Computed interface variants of a nanobody against an Actinomycetes YHS domain-containing protein

A methionine in a surface loop, with a valine before it and a proline and a glycine after it, gives this site its character: a flexible, sulfur-containing side chain beside a stretch of exposed backbone. It belongs to a YHS domain-containing protein from Actinomycetes, and the binder is a nanobody of 120 residues. Every structure here was modelled, and every binding effect is a computer's prediction, not a measurement. Residues in both chains are numbered sequentially from the first one shown, not by an antibody scheme.

Target sequence: MAHEHNHDHGHEHAHGGHSHTPAAAPGEELAQCPVMPGSMAVKAEAEAAGLVREYEGTTYYLCCDACAPMFDADPAQYVGA

Starting nanobody sequence: QVQLQESGGGLVQPGGSLRLSCAASGSISSNHMIGWYRQTPGNQRELVATINDYYPPYYADSLKGRFTISRENAENTVYLQMNSLKPEDTAIYYCKYHEGSEYYRPKEYWGQGTQVTVSS

Backbone model:
């Protein structure tokens, strides 16, 4: 059986169901916050709020205002160095 | 929904100590961070200290080891021990609960604040 295919039974790109959810809006991109493992940052919001950091060639997105000073004080603590 | 109740503020002389409490109740998530902020008139709220279950507490550099944040065992109560208080520590102190979420936008909740006044 070809496991990569292939009925378009789904509507993986369809907007059926129009449900109100507390989750991020469709199309919003999320990244895991290194300061709060398991918590997600909305990338666009983090960018707008200045909550994006570069450390050792990797881009990190932070989920809250307090996360930025925590990360800045010791980035290695949060990225598993 | 999360509710926060601060207590322990008051009037203290310079060099004195106070212990603030922040009791969190309601639908408390397993992944959250609780922090103390303070605010003087005309200024933005300033981060003081934070605590979560994953990392050592964080303190703003301006405190120079005078304040300690801690959590009681098995309680959703966080404390801020404030020692060697100075007139510039006079502010409204707010507790903030930041809820982490794997699947949707994190939520924040604020307490109503407690006044700390250090008389000169």
């Amino acid at each position: 059986m070809a496991h990569e295919h292939n009925h378009d039974h789904g509507h993986e790109h369809a907007h059926g169901g129009h449900s109100h959810t507390p989750a991020a809006a469709p199309g919003e991109e999320l990244a895991q916050c290194p300061v709060m493992p398991g918590s997600m940052a909305v990338k666009a919001e983090a960018e707008a709020a200045g909550l994006v950091r570069e450390y050792e060639g990797t881009t990190y997105y932070l989920c809250c205002d307090a996360c930025a000073p925590m990360f800045d004080a010791d980035p290695a603590q949060y990225v598993g160095a | 929904q999360v509710q926060l109740q601060e207590s322990g503020g008051g009037l203290v002389q310079p060099g004195g100590s106070l212990r603030l409490s922040c009791a969190a109740s309601g639908s408390i998530s397993s992944n959250h961070m609780i922090g103390w902020y303070r605010q003087t008139p005309g200024n933005q709220r300033e981060l003081v200290a934070t605590i979560n279950d994953y990392y050592p507490p964080y303190y703003a550099d301006s405190l120079k080891g005078r304040f300690t944040i801690s959590r009681e065992n098995a309680e959703n109560t966080v404390y801020l021990q404030m020692n060697s208080l100075k007139p510039e520590d006079t502010a409204i102190y707010y507790c903030k609960y930041h809820e982490g979420s794997e699947y949707y936008r994190p939520k924040e909740y604020w307490g109503q604040g407690t006044q700390v006044t250090v008389s000169s």

The methionine is target M36. In the starting model, binder M33 and H98 packed against it, and H98 also reached target C63 and C64. M33 and Y58 covered M70 on a neighbouring helix, where Y58 also met P69 and L47 met A66. Binder Y54 and Y55 lay against target P37, with Y55 extending to V35, Q77 and Y78. The side chains of N31 and Y55 hydrogen-bonded to the backbone of P37 and P34. Along the third CDR, the backbones of S101 and E102 paired with the target strand around G38 to M40, and R105 formed salt bridges with E28 and E45. This nanobody was the first template.

The first variant carried S101->N. S101 used its backbone to hydrogen-bond with target S39 and M40. The variant was predicted to bind about as well as the template, which was kept. N101 made only light contact with G38, S39 and M40, while the backbone of Y103 gained a hydrogen bond to that of A23. That new bond may have offset the loosened pairing.

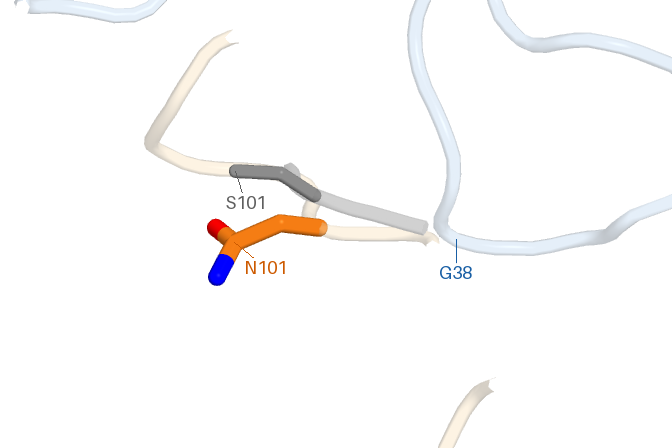
Close-up of S101->N with the old binder laid onto the new pose: old side chain gray, new one orange, target G38 blue. The close-ups each come from a single predicted structure, whose polar contacts are dashed; the discussion ignores those that don't recur across predictions.

Next, P56->F + Y58->L were made together. P56 had packed on target Q77, and Y58 on P69 and M70. The pair was predicted to bind far worse, and the template stayed. The model gave no reliable placement for either new side chain, so the contacts cannot explain the loss or divide it between the two swaps.

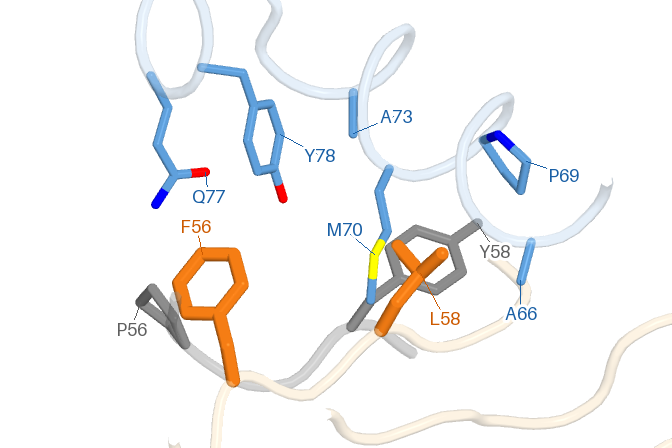
Close-up of P56->F + Y58->L, with target A66, P69, M70, A73, Q77 and Y78.

Y54->W exchanged one large aromatic residue for another at a position packed on target P37. Predicted binding was about unchanged, and the swap was not carried forward. W54 still packed on P37. Nearby, the N31 side chain moved its hydrogen bond from the backbone of P37 to that of G38, and Y103 gained a backbone pairing with A23. Either aromatic ring probably offers the proline a suitable nonpolar face.

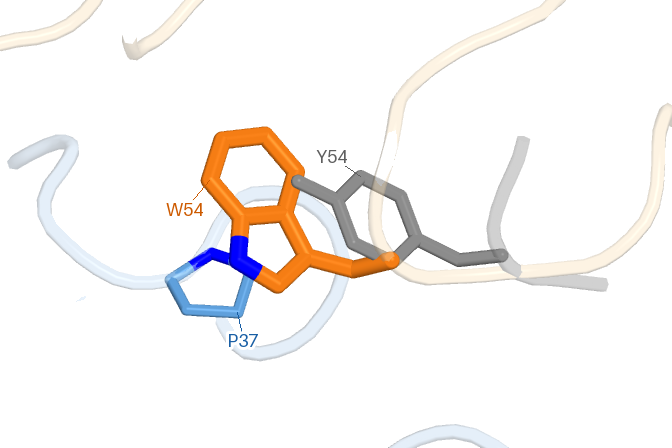
Close-up of Y54->W, with target P37.

In the following variant, Y58->N replaced the tyrosine that packed on target P69 and M70. This variant was predicted to bind far worse, leaving the template as it was. N58 kept contact with M70 only, although L47 picked up packing on P69. The likely reason is that a small, polar amide is a poor substitute for an aromatic ring against these nonpolar side chains.

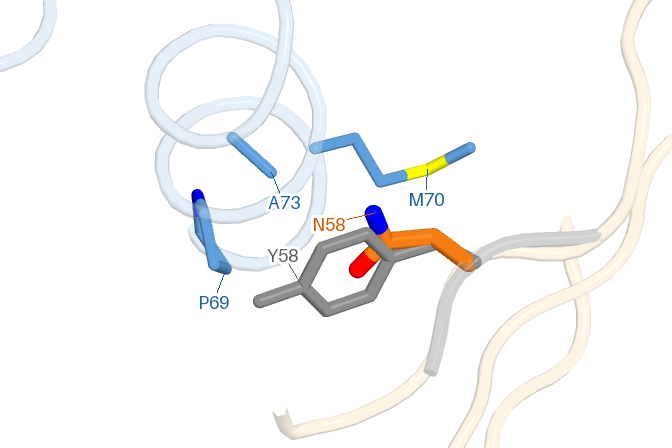
Close-up of Y58->N with the old binder laid onto the new pose, with target P69, M70 and A73.

The same tyrosine, with the same contacts to P69 and M70, was then changed by Y58->H. The result was predicted to bind worse, and the swap was dropped. H58 packed on M70 but no longer on P69. Histidine keeps an aromatic ring, but it is smaller and more polar than tyrosine, which may be why it covered this greasy patch less well.

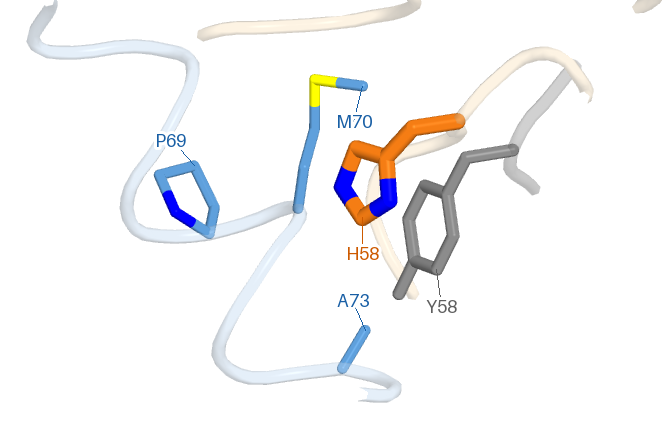
Close-up of Y58->H, with target P69, M70 and A73.

Another double variant joined N31->L + G100->R. The N31 side chain had hydrogen-bonded to the backbone of target P37, while G100 made only slight contact with M36 and S39. Together the swaps were predicted to bind worse, so the template was retained. L31 held no steady contact with the target, and R100 packed on G38. Leucine cannot replace the lost hydrogen bond, which may have contributed, but the two effects were not separated.

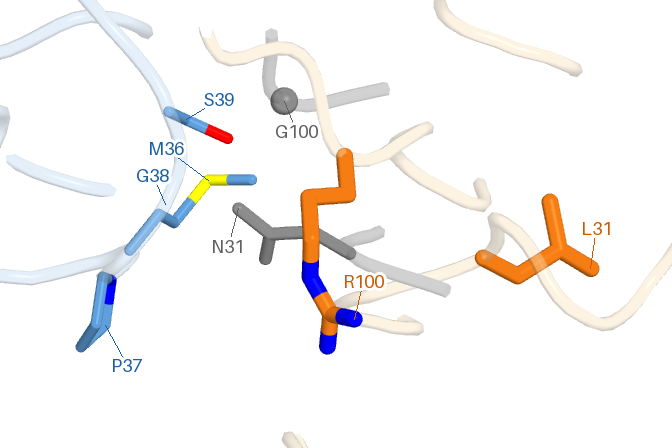
Close-up of N31->L + G100->R, with target M36, P37, G38 and S39.

H98->M + S101->N came next. H98 packed on target M36, C63 and C64, and S101 made the backbone hydrogen bonds to S39 and M40. This variant was predicted to bind better and became the new template, carrying both swaps. The whole pose shifted. M98 packed on M36 and C64, and the backbone of N101 now bonded with G38, S39 and M40. Y104 gained packing and a hydrogen bond at E28, while R105 lost its salt bridge there. The N31 bond moved from P37 to G38, and Y55 left V35. Since S101->N alone had changed little, the gain seems to depend on H98->M, perhaps because methionine is less polar than histidine; H98->M was not tried by itself.

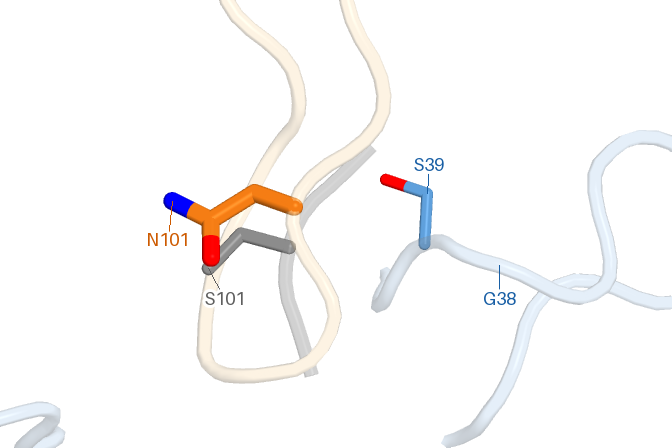
Close-up of S101->N in the variant that also carried H98->M, with target G38 and S39.

Y58 was revisited in this new template, where it packed on target P69, M70 and A73. The swap was Y58->F, which removes only the hydroxyl. Predicted binding stayed about level, and the template did not change. F58 kept P69 and M70 and lost A73. The ring itself, more than the hydroxyl, therefore appears to matter here.

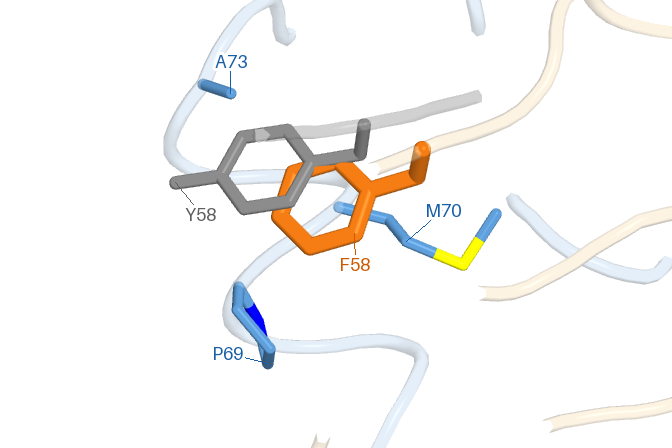
Close-up of Y58->F, with target P69, M70 and A73.

Y58->L tested a nonpolar side chain without a ring against the same three target residues. It was predicted to bind worse and was not kept. L58 still packed on P69 and M70, but lost A73, and the Y55 side chain lost its hydrogen bond to the backbone of P34. Being nonpolar was apparently not enough; leucine lacks the broad aromatic surface that tyrosine and phenylalanine share.

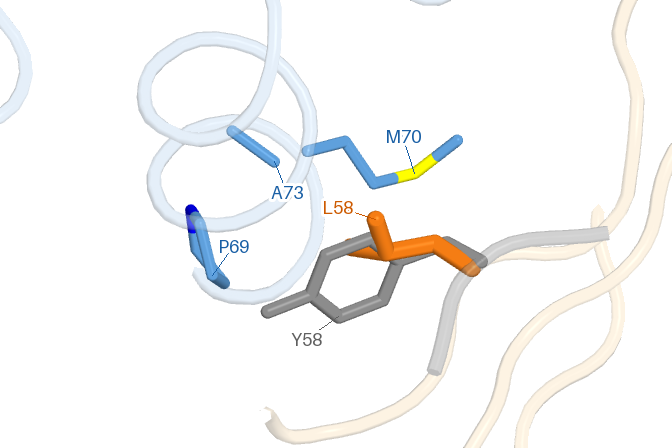
Close-up of Y58->L, with target P69, M70 and A73.

With Y103->G, a tyrosine that only grazed target P22, L30 and M40 was cut back to glycine. The variant was predicted to bind worse, and the template stood. G103 lightly touched L30, G38 and M40. Elsewhere, M98 lost C64 and the backbone of N101 lost S39, while R105 regained its salt bridge with E28 and packed on V42; the N31 bond returned from G38 to P37. Glycine has no side chain and makes a loop more flexible, which may have unsettled these neighbours.

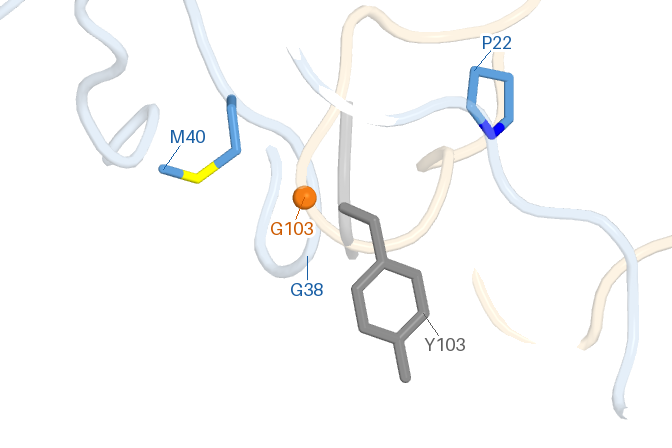
Close-up of Y103->G, with target P22, G38 and M40.

M33->F altered the residue that packed on target M36 and M70. Predicted binding was worse, so M33 remained. F33 in fact touched more, packing on V35 as well as M36 and M70. The costs lay around it: N31 lost its bond to G38, Y55 its bond to P34, and Y58 its packing on A73. A stiffer, bulkier ring may fit less easily here than flexible methionine.

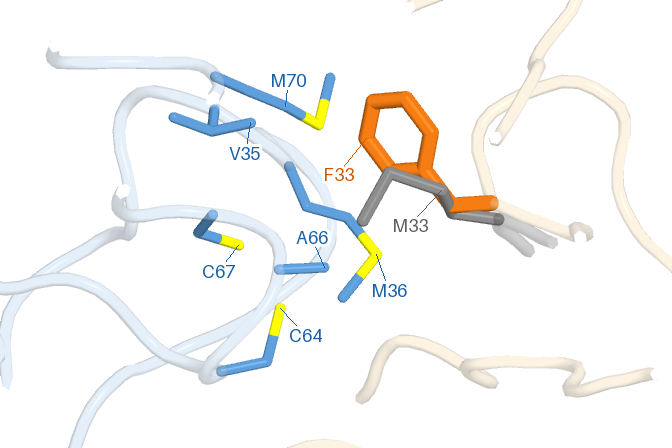
Close-up of M33->F, with target V35, M36, C64, A66, C67 and M70.

Y55->R replaced a tyrosine that hydrogen-bonded to the backbone of target P34 and packed on P37, Q77 and Y78. The variant was predicted to bind about equally well, and the template was left alone. R55 packed on Q77 and Y78 and hydrogen-bonded to the backbone of Q77, giving up P34 and P37; Y58 also lost A73. Arginine is long and can both pack and hydrogen-bond, which may explain the even exchange.

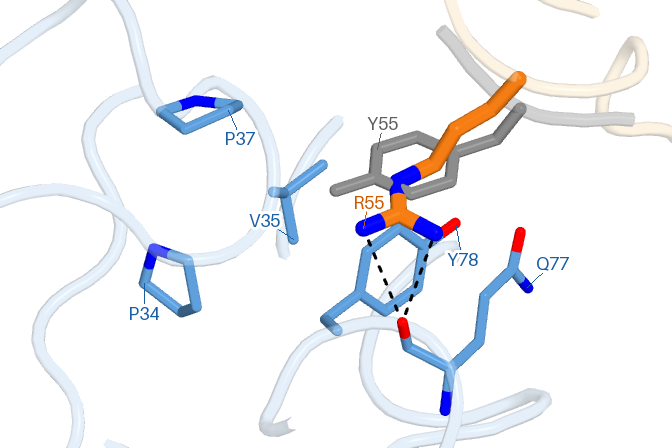
Close-up of Y55->R, with target P34, V35, P37, Q77 and Y78.

Position 98 changed again with M98->Y, starting from a methionine packed on target M36 and C64. This variant was predicted to bind better and replaced the template. Y98 kept both contacts, added packing on A66 and formed a hydrogen bond with D65. Y55 also recovered V35, although N101 lost its backbone pairing with M40. Tyrosine probably suits the spot because it pairs a large aromatic surface with a polar hydroxyl.

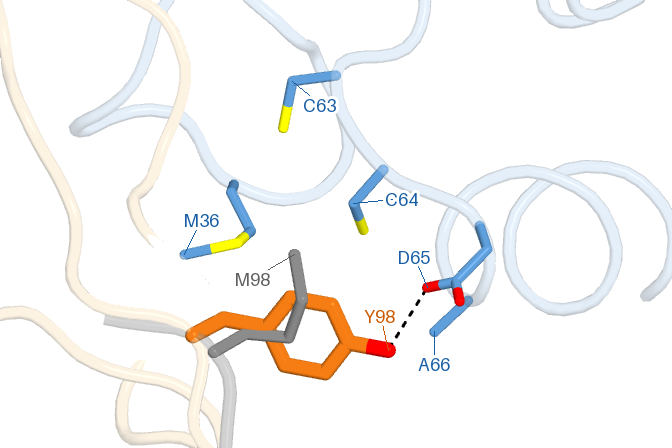
Close-up of M98->Y, with target M36, C63, C64, D65 and A66.

K96->Y acted on a lysine that formed a salt bridge with target D65. It was predicted to bind far worse, and K96 was kept. Y96 packed on A66 instead. The hydrogen bonds from Y37 and Y98 to D65 also vanished, as did packing of Y104 on A24, while N101 regained its pairing with M40. Losing the positive charge opposite an aspartate is the likeliest cause.

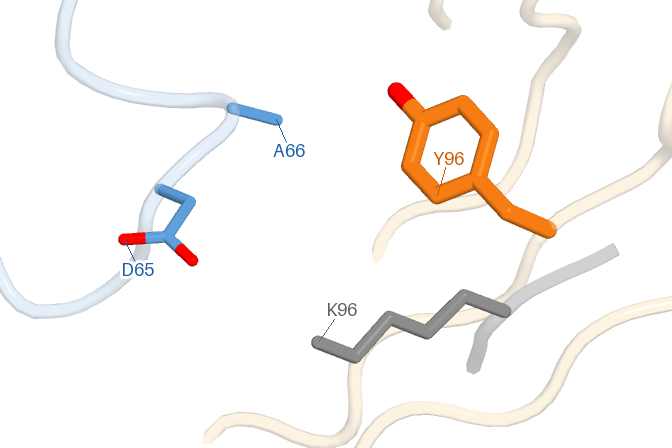
Close-up of K96->Y, with target D65 and A66.

Y103->L returned to the tyrosine that brushed against target T21, P22, L30 and M40. Predicted binding was about the same as the template's, which carried on unchanged. L103 made similarly light contact with A24, L30 and M40. Since glycine had done worse here and leucine did not, a nonpolar side chain of some size may be sufficient, with no need for a ring.

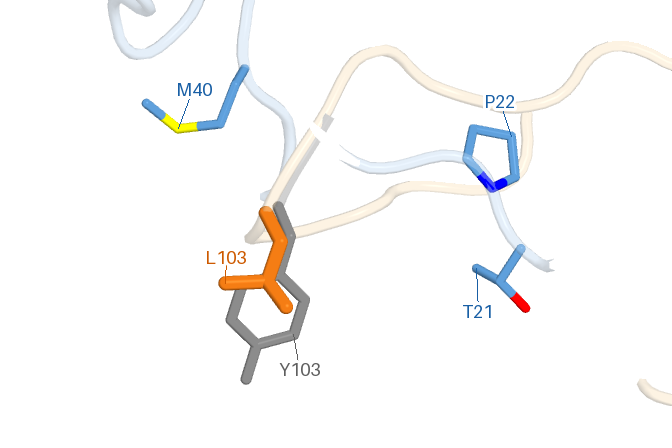
Close-up of Y103->L, with target T21, P22 and M40.

Y54->N placed a small amide where tyrosine packed on target P37. The variant was predicted to bind worse, and Y54 stayed. N54 only skimmed P37. N31 lost its bond to G38, L47 its packing on P69, and Y55 its packing on V35. Asparagine is probably too small and polar to cover the proline as tyrosine or tryptophan does.

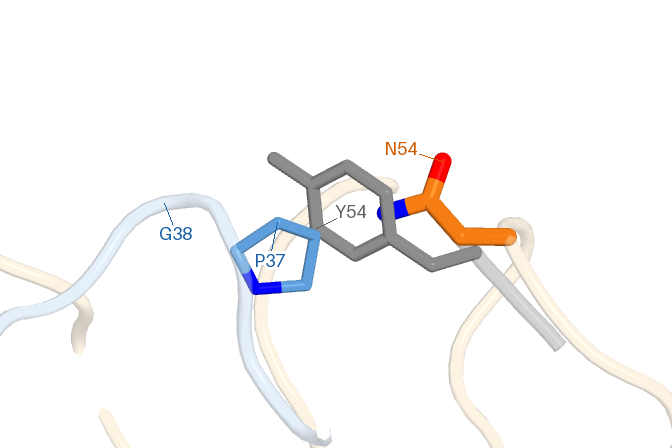
Close-up of Y54->N, with target P37 and G38.

P106->N changed a proline that packed on target S39 and C63. It was predicted to bind worse and was set aside. N106 packed on C63 and hydrogen-bonded with S39, and N101 regained its pairing with M40. Against this, N31 lost G38, N101 lost its backbone bond to S39, and Y104 lost A24. One added polar contact apparently did not repay the loss of proline's nonpolar surface.

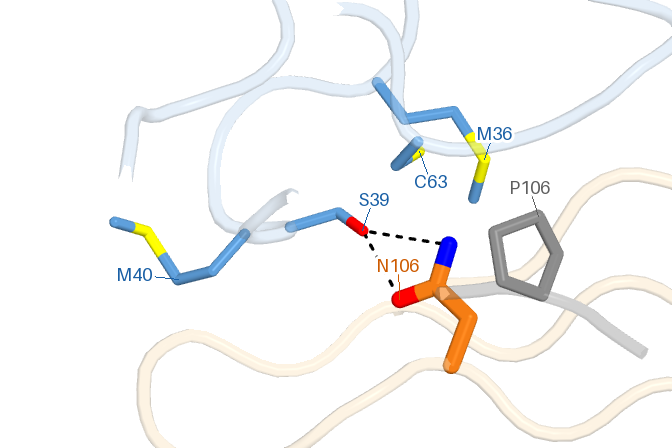
Close-up of P106->N, with target M36, S39, M40 and C63.

T50->Y + N101->D were then combined. T50 packed on target M70, and the backbone of N101 hydrogen-bonded with G38 and S39. The pair was predicted to bind far worse, and neither swap was adopted. The pose shifted: Y50 still met M70, and D101 paired through its backbone with M40, but E102 lost its pairing with G38 and Y104 lost E28 entirely. A new negative charge near a target surface that includes E28 may have hurt, but the larger Y50 could equally be responsible.

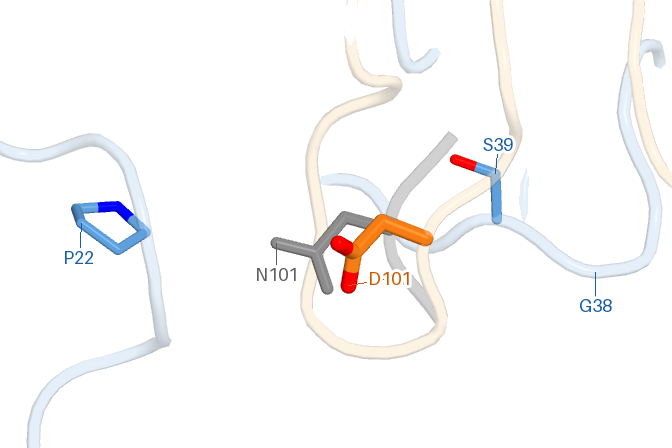
Close-up of N101->D in the variant that also carried T50->Y, with target P22, G38 and S39.

N52->S shortened a side chain that made only faint contact with target V35 and M70. This variant was predicted to bind better and became the template. S52 had no steady contact with the target. The N101 side chain gained a hydrogen bond to the backbone of P22, while Y58 lost A73. These contacts explain the gain only in part; a smaller polar group may simply be easier to accommodate here.

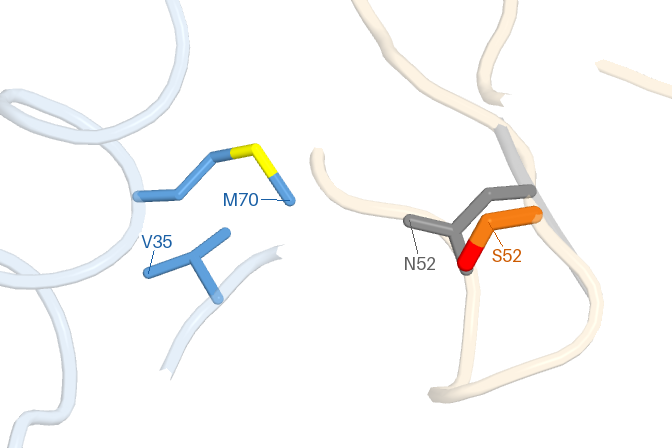
Close-up of N52->S, with target V35 and M70.

This was the best design of the series. It differs from the starting nanobody by H98->Y, S101->N and N52->S, and it is predicted to bind far better.

Best design sequence: QVQLQESGGGLVQPGGSLRLSCAASGSISSNHMIGWYRQTPGNQRELVATISDYYPPYYADSLKGRFTISRENAENTVYLQMNSLKPEDTAIYYCKYYEGNEYYRPKEYWGQGTQVTVSS

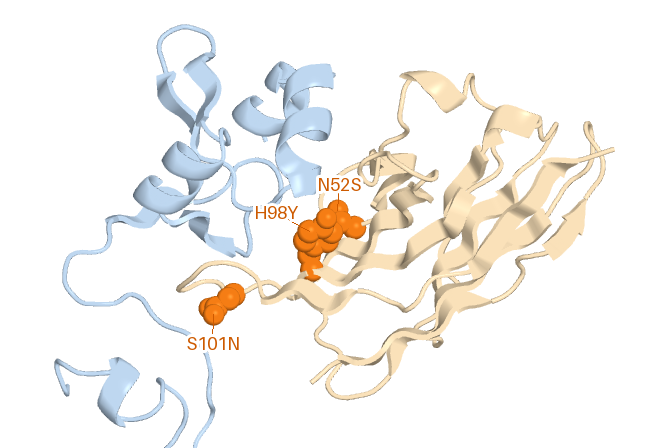
The whole final complex, with the target pale blue, the binder pale orange, and the side chains that differ from the start shown as orange spheres.

Taken together, the predictions favor a binder that meets this target with a nonpolar, largely aromatic surface, backbone pairing along the strand, and a few well-placed polar groups. Around M36, C64, D65 and A66, they favor tyrosine at position 98, which packs and hydrogen-bonds at once, and lysine at 96, whose positive charge answers D65. Further acidic groups near D65 look unwise, since E108 already sits close to it with like charge.

Over P69 and M70, position 58 calls for a large aromatic side chain: tyrosine and phenylalanine were about equal, while histidine, leucine and asparagine all fell short. At 54, tyrosine or tryptophan suits P37 and asparagine does not. Position 55 is more tolerant, accepting tyrosine or arginine. At 33, flexible methionine is preferred to phenylalanine, and at 106, proline to asparagine. Position 103 needs some bulk but not a ring, and glycine should be avoided there.

Along G38 to M40, the backbone of the third CDR does much of the work. Asparagine at 101 is compatible with that pairing, and in the best model its side chain also reaches P22. Aspartate at 101 and tyrosine at 50 failed only as a pair, so their separate effects remain open, as do those of leucine at 31 with arginine at 100, and of phenylalanine at 56. Serine at 52 is favored, though for reasons the contacts only partly show.